The site on this peptidase M15A C-terminal domain-containing protein from Pseudomonadota posed a mixed chemical problem. Nonpolar side chains lay among acidic and basic ones, next to loops with exposed backbone groups, so a binder had to cover greasy surface while accommodating charges of both signs. The starting design was a 70-residue helical minibinder. All structures and all effects of sequence changes described here were computed, and none was measured.

Target sequence: MYQCEHFKIQELVPPAIFEACGEGAWELLDERLLITLDRLRKLYGPITVNNWHVGQEREWSGLRTPESPFYSPTSQHTFGRAADCIFHRTDAESVRKHILADHDDPNFDLIGGIELGTSWLHFDVRNCERIKAFHP

Starting binder sequence: MRKRYRFSKERFRRRLRLIIKLLKAPNEKDMSLFIFLFEQFITRYKDENPDESSKEEFAEIIKEVFKEEV

A model of the two together, with the target as the first chain:
């Protein structure tokens, strides 16, 4: 079971999942997502995904369940394969540009999808030869 | 070039063991959560193992884990 070095599980799952599963909730997230999150954190500095555990409002930027107003049964968030990242030392567009410049970079080789045009970085993990860039 | 990931049977067992605990003293929310997560596991397993279509292997893992948690 992979657990992030740089993230607490509360940052990656909604409150109901943490309440039900505690630290076991690491099993509900794709290991490719978790490995990539640690890589991005090392490269670009501090990242916010969720922040409900410190009294703030973000709870659906990692794993999503049907309780979410953003829920979709086909979203990669629903399968624990996606994260919406806010970088504190850089912006989402700069990170997207770096990732899309080299699909084979070992830091990005698990990334499957990247969302364009948002102030956060949405990425997901998939088995694919090339990273798919898409608009919401 | 790019690494291809496959959903392992061992990871499927661990995830199943995790969510079965929701059934120990269930309320309606715990039941709904269990059903959601179980369906997600089956969908993900099938999507990531298209060349492993053996229903017997899948059913054996489910039986094994449920028998442990009875």
């Amino acid at each position: 079971m992979y657990q992030c070095e740089h993230f607490k599980i509360q940052e990656l799952v909604p409150p109901a999942i943490f309440e039900a599963c505690g630290e076991g909730a690491w099993e509900l997230l794709d290991e490719r997502l978790l490995i990539t999150l640690d890589r991005l954190r090392k490269l670009y500095g501090p990242i916010t995904v969720n922040n409900w555990h410190v009294g703030q409002e973000r709870e659906w930027s990692g794993l999503r369940t049907p309780e979410s107003p953003f829920y979709s049964p086909t979203s990669q968030h629903t399968f624990g394969r996606a994260a919406d990242c806010i970088f504190h030392r850089t912006d989402a567009e700069s990170v997207r540009k770096h990732i899309l410049a080299d699909h084979d970079d070992p830091n990005f080789d698990l990334i499957g999808g990247i969302e364009l045009g948002t102030s956060w970085l949405h990425f997901d993990v998939r088995n694919c030869e090339r990273i798919k860039a898409f608009h919401p | 070039m790019r690494k291809r990931y496959r959903f392992s049977k061992e990871r499927f067992r661990r995830r199943l063991r995790l969510i079965i605990k929701l059934l120990k003293a269930p309320n309606e929310k715990d039941m709904s959560l269990f059903i959601f997560l179980f369906e997600q596991f089956i969908t993900r397993y099938k999507d990531e193992n298209p060349d492993e279509s053996s229903k017997e292997e899948f059913a054996e893992i489910i039986k094994e884990v449920f028998k442990e948690e009875v």

In the starting model, the binder's N-terminal loop lay along the target's Asn127, its first helix crossed the target's Glu27 and Leu28, and its second helix ran from the target's Ile17 past Phe79 to Arg81. This design was the first lead, and each step mutated whichever design led at the time.

The first step, R4K+Y5R+R14L+E48A, likely left the binder far looser than the current lead. No reliable pose emerged, so only the former contacts could be examined. Binder Arg4 and Tyr5 had lain against target Asn127, with Tyr5 also covering Glu31 and Arg32. Binder Arg14 had formed a salt bridge with target Glu27, and binder Glu48 had paired with target Arg32 and Arg81. The loss could not be assigned to any single mutation.

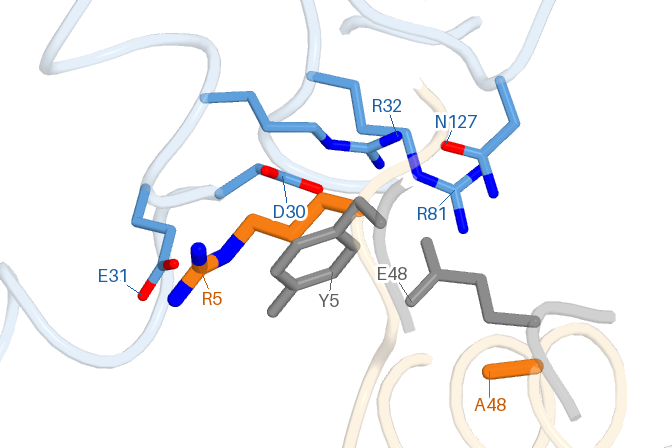
Y5R and E48A, with the variant laid onto the earlier pose, near target Asp30, Glu31, Arg32, Arg81 and Asn127 (old side chains gray, new ones orange, target residues blue). In every panel, a dashed line is a polar contact in that particular model; a bond that most other predictions lack is treated as absent in the text.

The R4M variant's predicted affinity stayed about level with the current lead. Methionine rested against target Asn127 as arginine had, which suggested that this contact did not need a positive charge. The mutation was not retained.

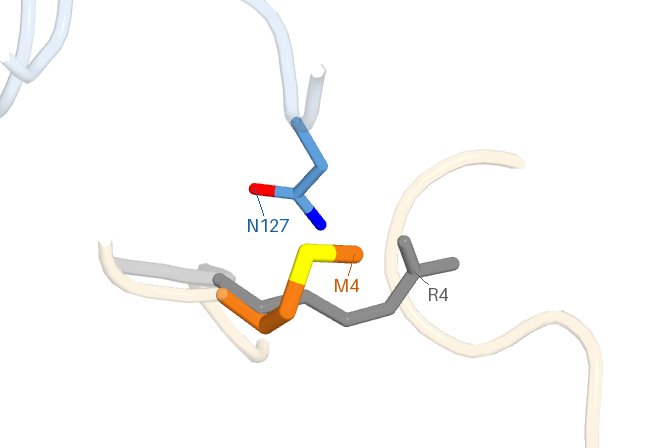
R4M beside target Asn127.

There was reason to expect that R11K+K29M made binding weaker. Binder Arg11 had formed a salt bridge with target Glu27 and hydrogen bonds to the backbone of Glu27 and Leu29, whereas lysine paired only with Glu31. Binder Lys29 had merely grazed the target, and methionine found no stable contact. Losing the guanidinium group, which can bridge several acceptors at once, was a plausible cause, although neither mutation was tested alone.

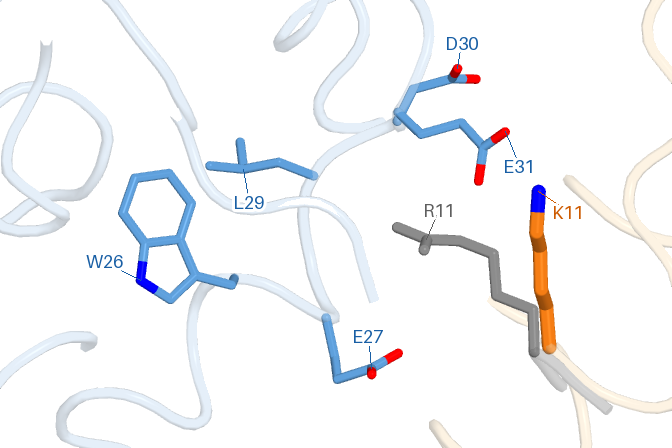
R11K with target Trp26, Glu27, Leu29, Asp30 and Glu31.

Binding of M1W+R14Y+L37P+R44E was assessed as far weaker than that of the current lead, and the variant could not be placed with confidence. Binder Met1 had made no lasting contact, but Arg14 had paired with target Glu27, Leu37 had covered target Leu28, and Arg44 had paired with target Asp30. Proline may have disrupted the second helix, and glutamate at position 44 may have been repelled by that aspartate.

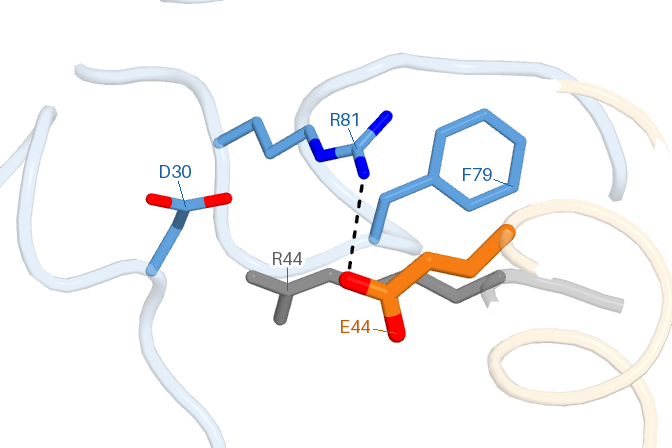
R44E near target Asp30, Phe79 and Arg81.

With R4L+I19T+L37Y+E48G present, the binder's hold was predicted to loosen greatly, again without a dependable pose. Binder Leu37 had packed against target Leu28, and Ile19 had brushed the same residue. A bulky tyrosine and a polar threonine may have suited that nonpolar patch poorly. The binder also gave up Arg4, next to target Asn127, and the salt bridges of Glu48, so the cause remained unresolved.

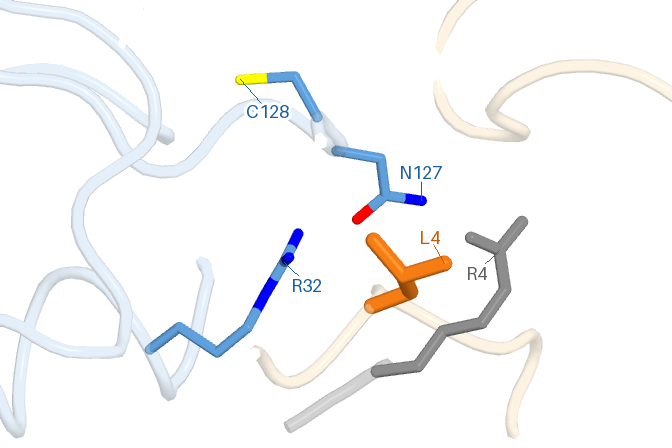
R4L near target Arg32, Asn127 and Cys128.

For R4Q+K29F, computed binding stayed roughly where it was. Binder Gln4 kept only a glancing contact with target Asn127, and Phe29 did not engage the target. Elsewhere, binder Arg14 gained a contact with target Met1, while binder Arg15, Leu33 and Phe36 each lost an interaction. Positions 4 and 29 appeared tolerant, and the lead was unchanged.

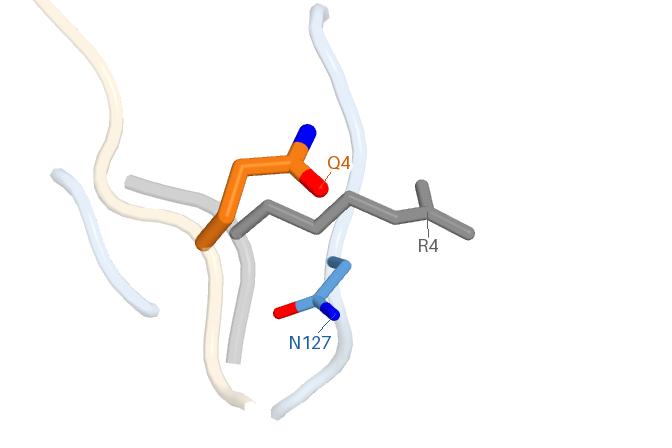
R4Q beside target Asn127.

The Q40K binder was likely on par with the current lead. Gln40, in the second helix, had lain against target Thr78 and Phe79. Lysine kept the Phe79 contact and reached the backbone of target Pro73 with a hydrogen bond, but left Thr78. The exchange seemed to be an even one, and the mutation was not adopted at this step.

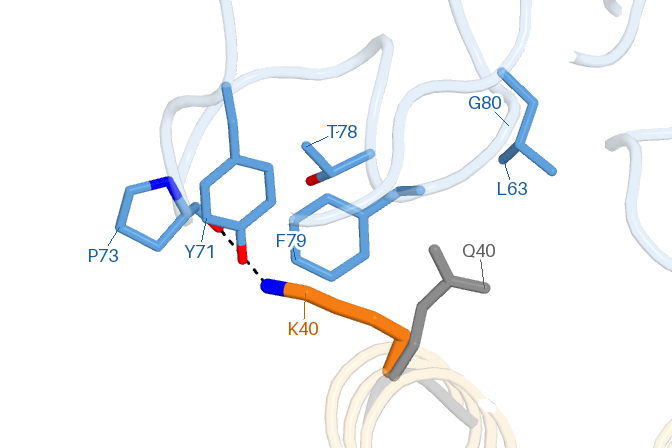
Q40K among target Leu63, Tyr71, Pro73, Thr78, Phe79 and Gly80.

The modelled affinity of R14T+R15Y+F36M+Q40H fell far below the current lead. Binder Thr14 still touched target Glu27 but could not form a salt bridge, and Tyr15 lay on Glu27 and Leu28 without arginine's hydrogen bonds to their backbone. Binder Phe36 had spanned target Thr65, Pro66, Tyr71 and Thr78, whereas methionine reached only Thr65 and Pro66. Binder His40 hydrogen-bonded to the Thr78 backbone but left Phe79. Polar anchoring and aromatic coverage thus diminished together, and either could have mattered.

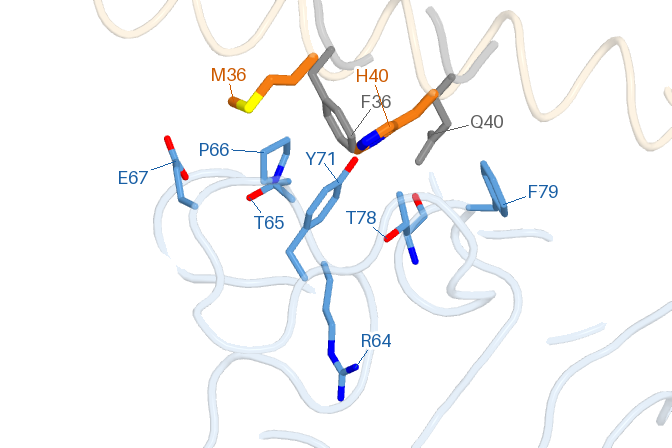
F36M and Q40H with target Arg64, Thr65, Pro66, Glu67, Tyr71, Thr78 and Phe79.

L33E was expected to make binding much weaker. Binder Leu33, in the second helix, had packed against target Ile17, and the glutamate variant had no well-defined pose. Because the mutation stood alone, it showed that this position mattered to the prediction. The likely explanation was the cost of stripping water from a carboxylate pressed against a hydrocarbon side chain.

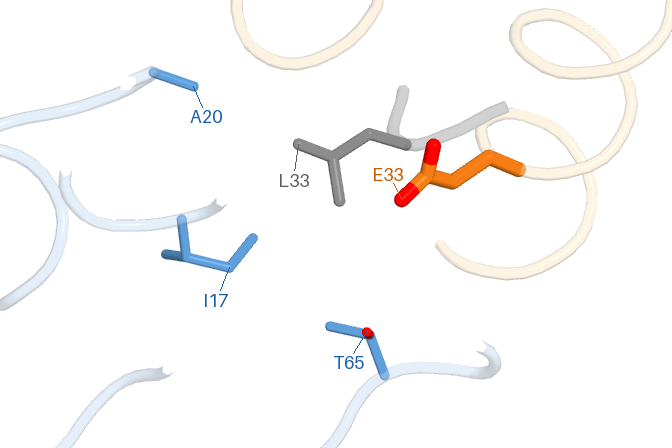
L33E near target Ile17, Ala20 and Thr65.

The R2E+R15N+L33F+E48A variant was predicted to bind far more weakly than the current lead. Binder Arg2 had hydrogen-bonded to the backbone of target His103, Phe108, Asp109, Ile111 and Cys128. Glutamate, which cannot donate to backbone carbonyls, made no stable contact. Binder Asn15 bonded to target Glu27 but lost arginine's backbone bonds and its packing on Leu28. Binder Phe33 kept target Ile17 and added Ala20, while Ala48 lost the salt bridges of glutamate. The Arg2 network was the most conspicuous casualty, though its effect was not isolated.

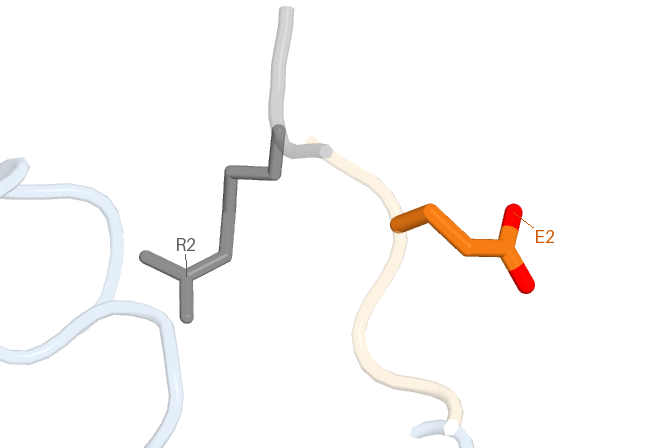
R2E, with the old binder laid onto the new pose and no target residue near enough to be drawn.

With R44S+D47Q in place, the binder's hold was predicted to tighten. Binder Arg44 had paired with target Asp30, but at the price of sitting near the like charges of target Arg32 and Arg81. Serine instead hydrogen-bonded to Arg81 and touched Phe79. Binder Asp47 had made no steady contact, whereas glutamine also bonded to Arg81 and lay against Phe79. Neutral polar groups apparently suited this patch of mixed charge, accepting hydrogen bonds without being repelled by either sign. The pair was carried forward as the current lead.

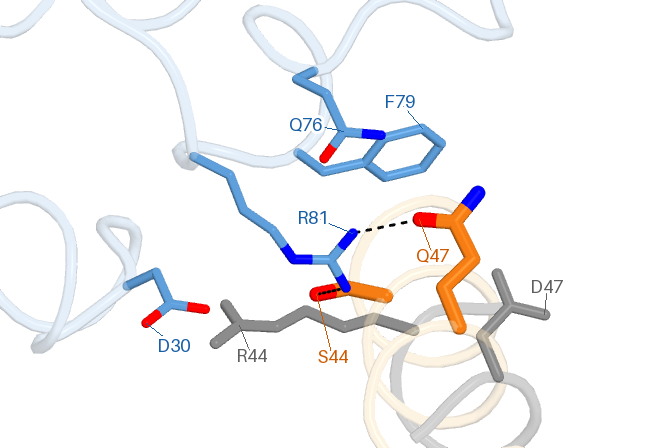
R44S and D47Q with target Asp30, Gln76, Phe79 and Arg81.

When Q40K was tried on this new background, computed binding went up. Gln40 had here bonded to the backbone of target Thr78. Lysine bonded to the Pro73 backbone instead, and this time kept its packing against both Thr78 and Phe79. The removal of nearby binder Arg44 may have made a positive charge easier to accommodate, although several other contacts shifted as well. A previously neutral mutation had become favorable, and it joined the current lead.

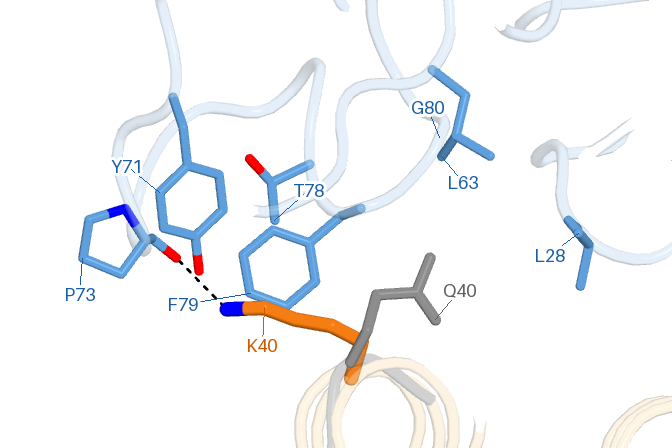
Q40K among target Leu28, Leu63, Tyr71, Pro73, Thr78, Phe79 and Gly80.

R4K+L18M+L33A+F41Y likely gave a much looser binder than the current lead, and no trustworthy pose was found. Binder Arg4 had only skimmed target Asn127, but the other mutations all altered nonpolar contacts. Binder Leu18 had sat against target Cys21, Gly24 and Leu28, Leu33 against Ile17, and Phe41 against Leu28. Shrinking position 33 was a reasonable suspect given its earlier sensitivity, but methionine or tyrosine could also have fitted badly.

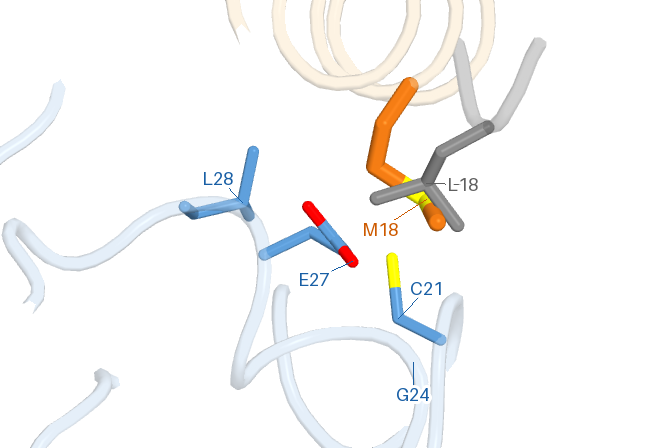
L18M with target Cys21, Gly24, Glu27 and Leu28.

The affinity of the R4K variant probably stayed level with the current lead. Lysine, like arginine, made only marginal contact with target Asn127. This mutation was therefore unlikely to explain the two large losses in which it had taken part, and it was not kept.

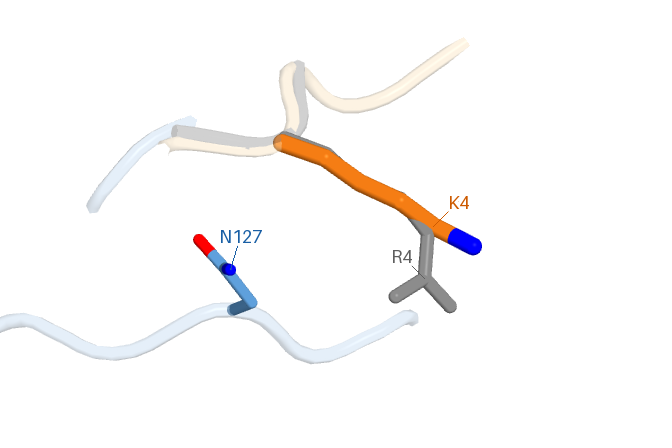
R4K beside target Asn127.

There was reason to expect far weaker binding from R11L+R15H+Q47E+E48W, which yielded no credible pose. Binder Arg11 had paired with target Glu27 and Glu31 and bonded to the Leu29 backbone, and Arg15 had bonded to the Glu27 backbone. Leucine could make none of these bonds, and histidine lacked arginine's reach. Binder Gln47, a partner of target Arg81, and Glu48, a partner of target Arg32, were replaced too. The result was consistent with a need for arginines on the first helix, without proving it.

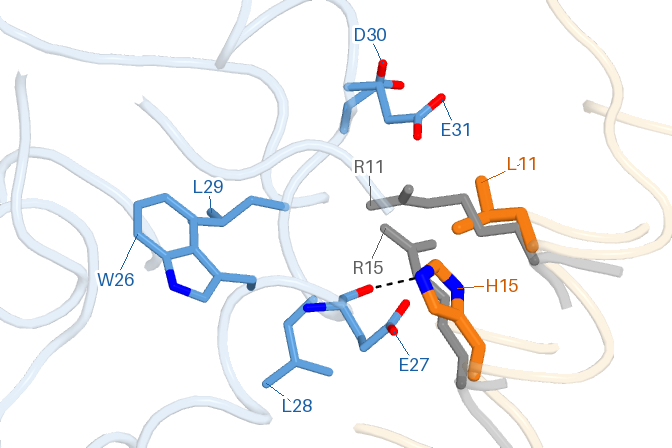
R11L and R15H with target Trp26, Glu27, Leu28, Leu29, Asp30 and Glu31.

Modelled binding of L18V+D30N+F41A+E48L was stronger than that of the current lead. Binder Val18 kept leucine's contacts with target Cys21, Gly24 and Leu28 and added Glu27. Binder Asn30 just reached target Ala20, where aspartate had made no steady contact. Binder Ala41 gave up target Leu28, and Leu48 traded a salt bridge with target Arg32 for light contacts around it. Meanwhile, binder Tyr5 and Arg11 gained interactions with target Glu31, and Arg15 with Leu28. Smaller side chains may have let the first helix seat better, but no mutation could be credited individually. Neither Phe41 nor Glu48 was evidently essential, and all four mutations entered the current lead.

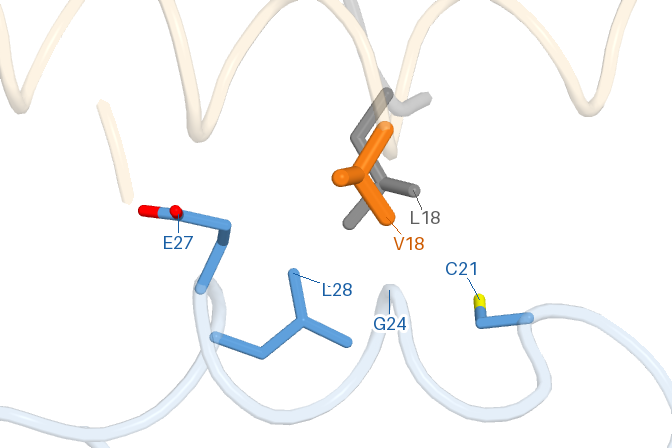
L18V with target Cys21, Gly24, Glu27 and Leu28.

With E57K present, the binder's hold was expected to remain much the same. Position 57 lay in the binder's third helix, and neither side chain made a lasting contact with the target. This charge reversal away from the interface was not retained.

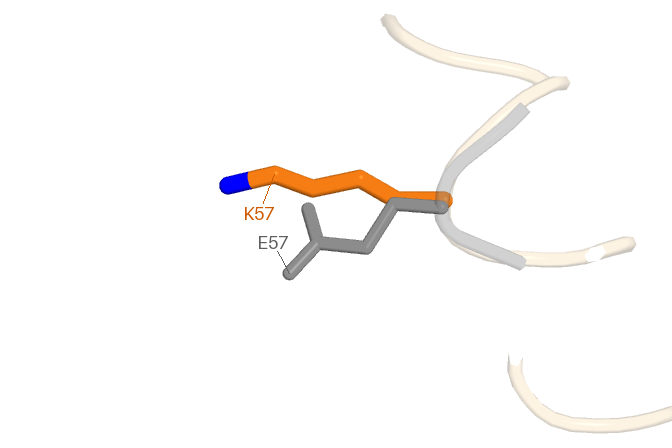
E57K, with no target residue near enough to be drawn.

For R2W+R4G+R15Y+V18A, predicted binding dropped sharply. Binder Trp2 merely lay against target Asn127, abandoning arginine's backbone bonds and its salt bridge with target Asp104. Binder Gly4 contacted Asn127 through a backbone hydrogen bond. Binder Tyr15 kept target Leu28 but lost the bonds to the Glu27 and Leu29 backbone, and Ala18 scarcely reached the surface that valine had covered. Aromatic rings seemed poor substitutes for these arginines, and alanine seemed too small, although their effects could not be separated.

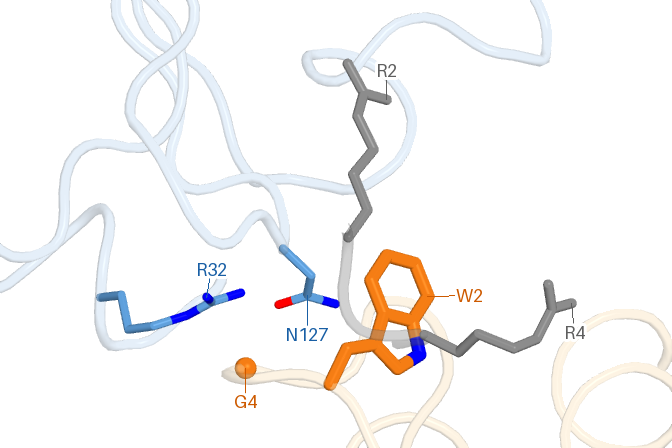
R2W and R4G, with the old binder laid onto the new pose, near target Arg32 and Asn127.

The best design overall carried L18V+D30N+Q40K+F41A+R44S+D47Q+E48L. It was predicted to bind far better than the starting design, and its interface was modelled with confidence.

Final binder sequence: MRKRYRFSKERFRRRLRVIIKLLKAPNEKNMSLFIFLFEKAITSYKQLNPDESSKEEFAEIIKEVFKEEV

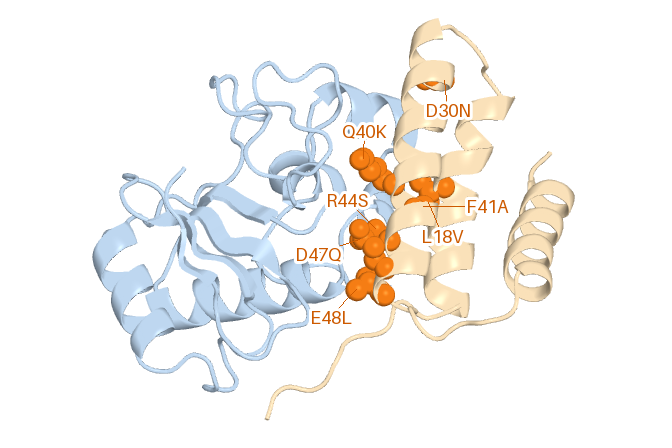
The whole final complex, with the target in pale blue, the binder in pale orange and the side chains that differ from the start as orange spheres.

The predictions favored a binder that offered arginines to the target's backbone carbonyls and acidic side chains. Binder Arg2 served the loops around target His103, Phe108, Ile111 and Cys128, while Arg11, Arg14 and Arg15 served the stretch from target Glu27 to Glu31, assisted by Tyr5. Every variant that replaced one of these residues fared worse, although each carried other mutations. Nonpolar coverage came from binder Val18, Ile19 and Leu37 around target Leu28, Leu33 on target Ile17, and an aromatic Phe36 against target Pro66 and Tyr71. Near target Phe79 and Arg81, the predictions favored neutral hydrogen-bonding side chains at binder positions 44 and 47 and, in their company, a lysine at 40 reaching the target's Pro73 backbone.

Binder positions 4, 29 and 57 tolerated substitution, and the best design did without a large ring at 41 or an acid at 48. The clearest thing to avoid was an acidic side chain at binder position 33. With less certainty, the predictions also argued against proline or tyrosine at 37, alanine at 18, and a charge of either sign at 44.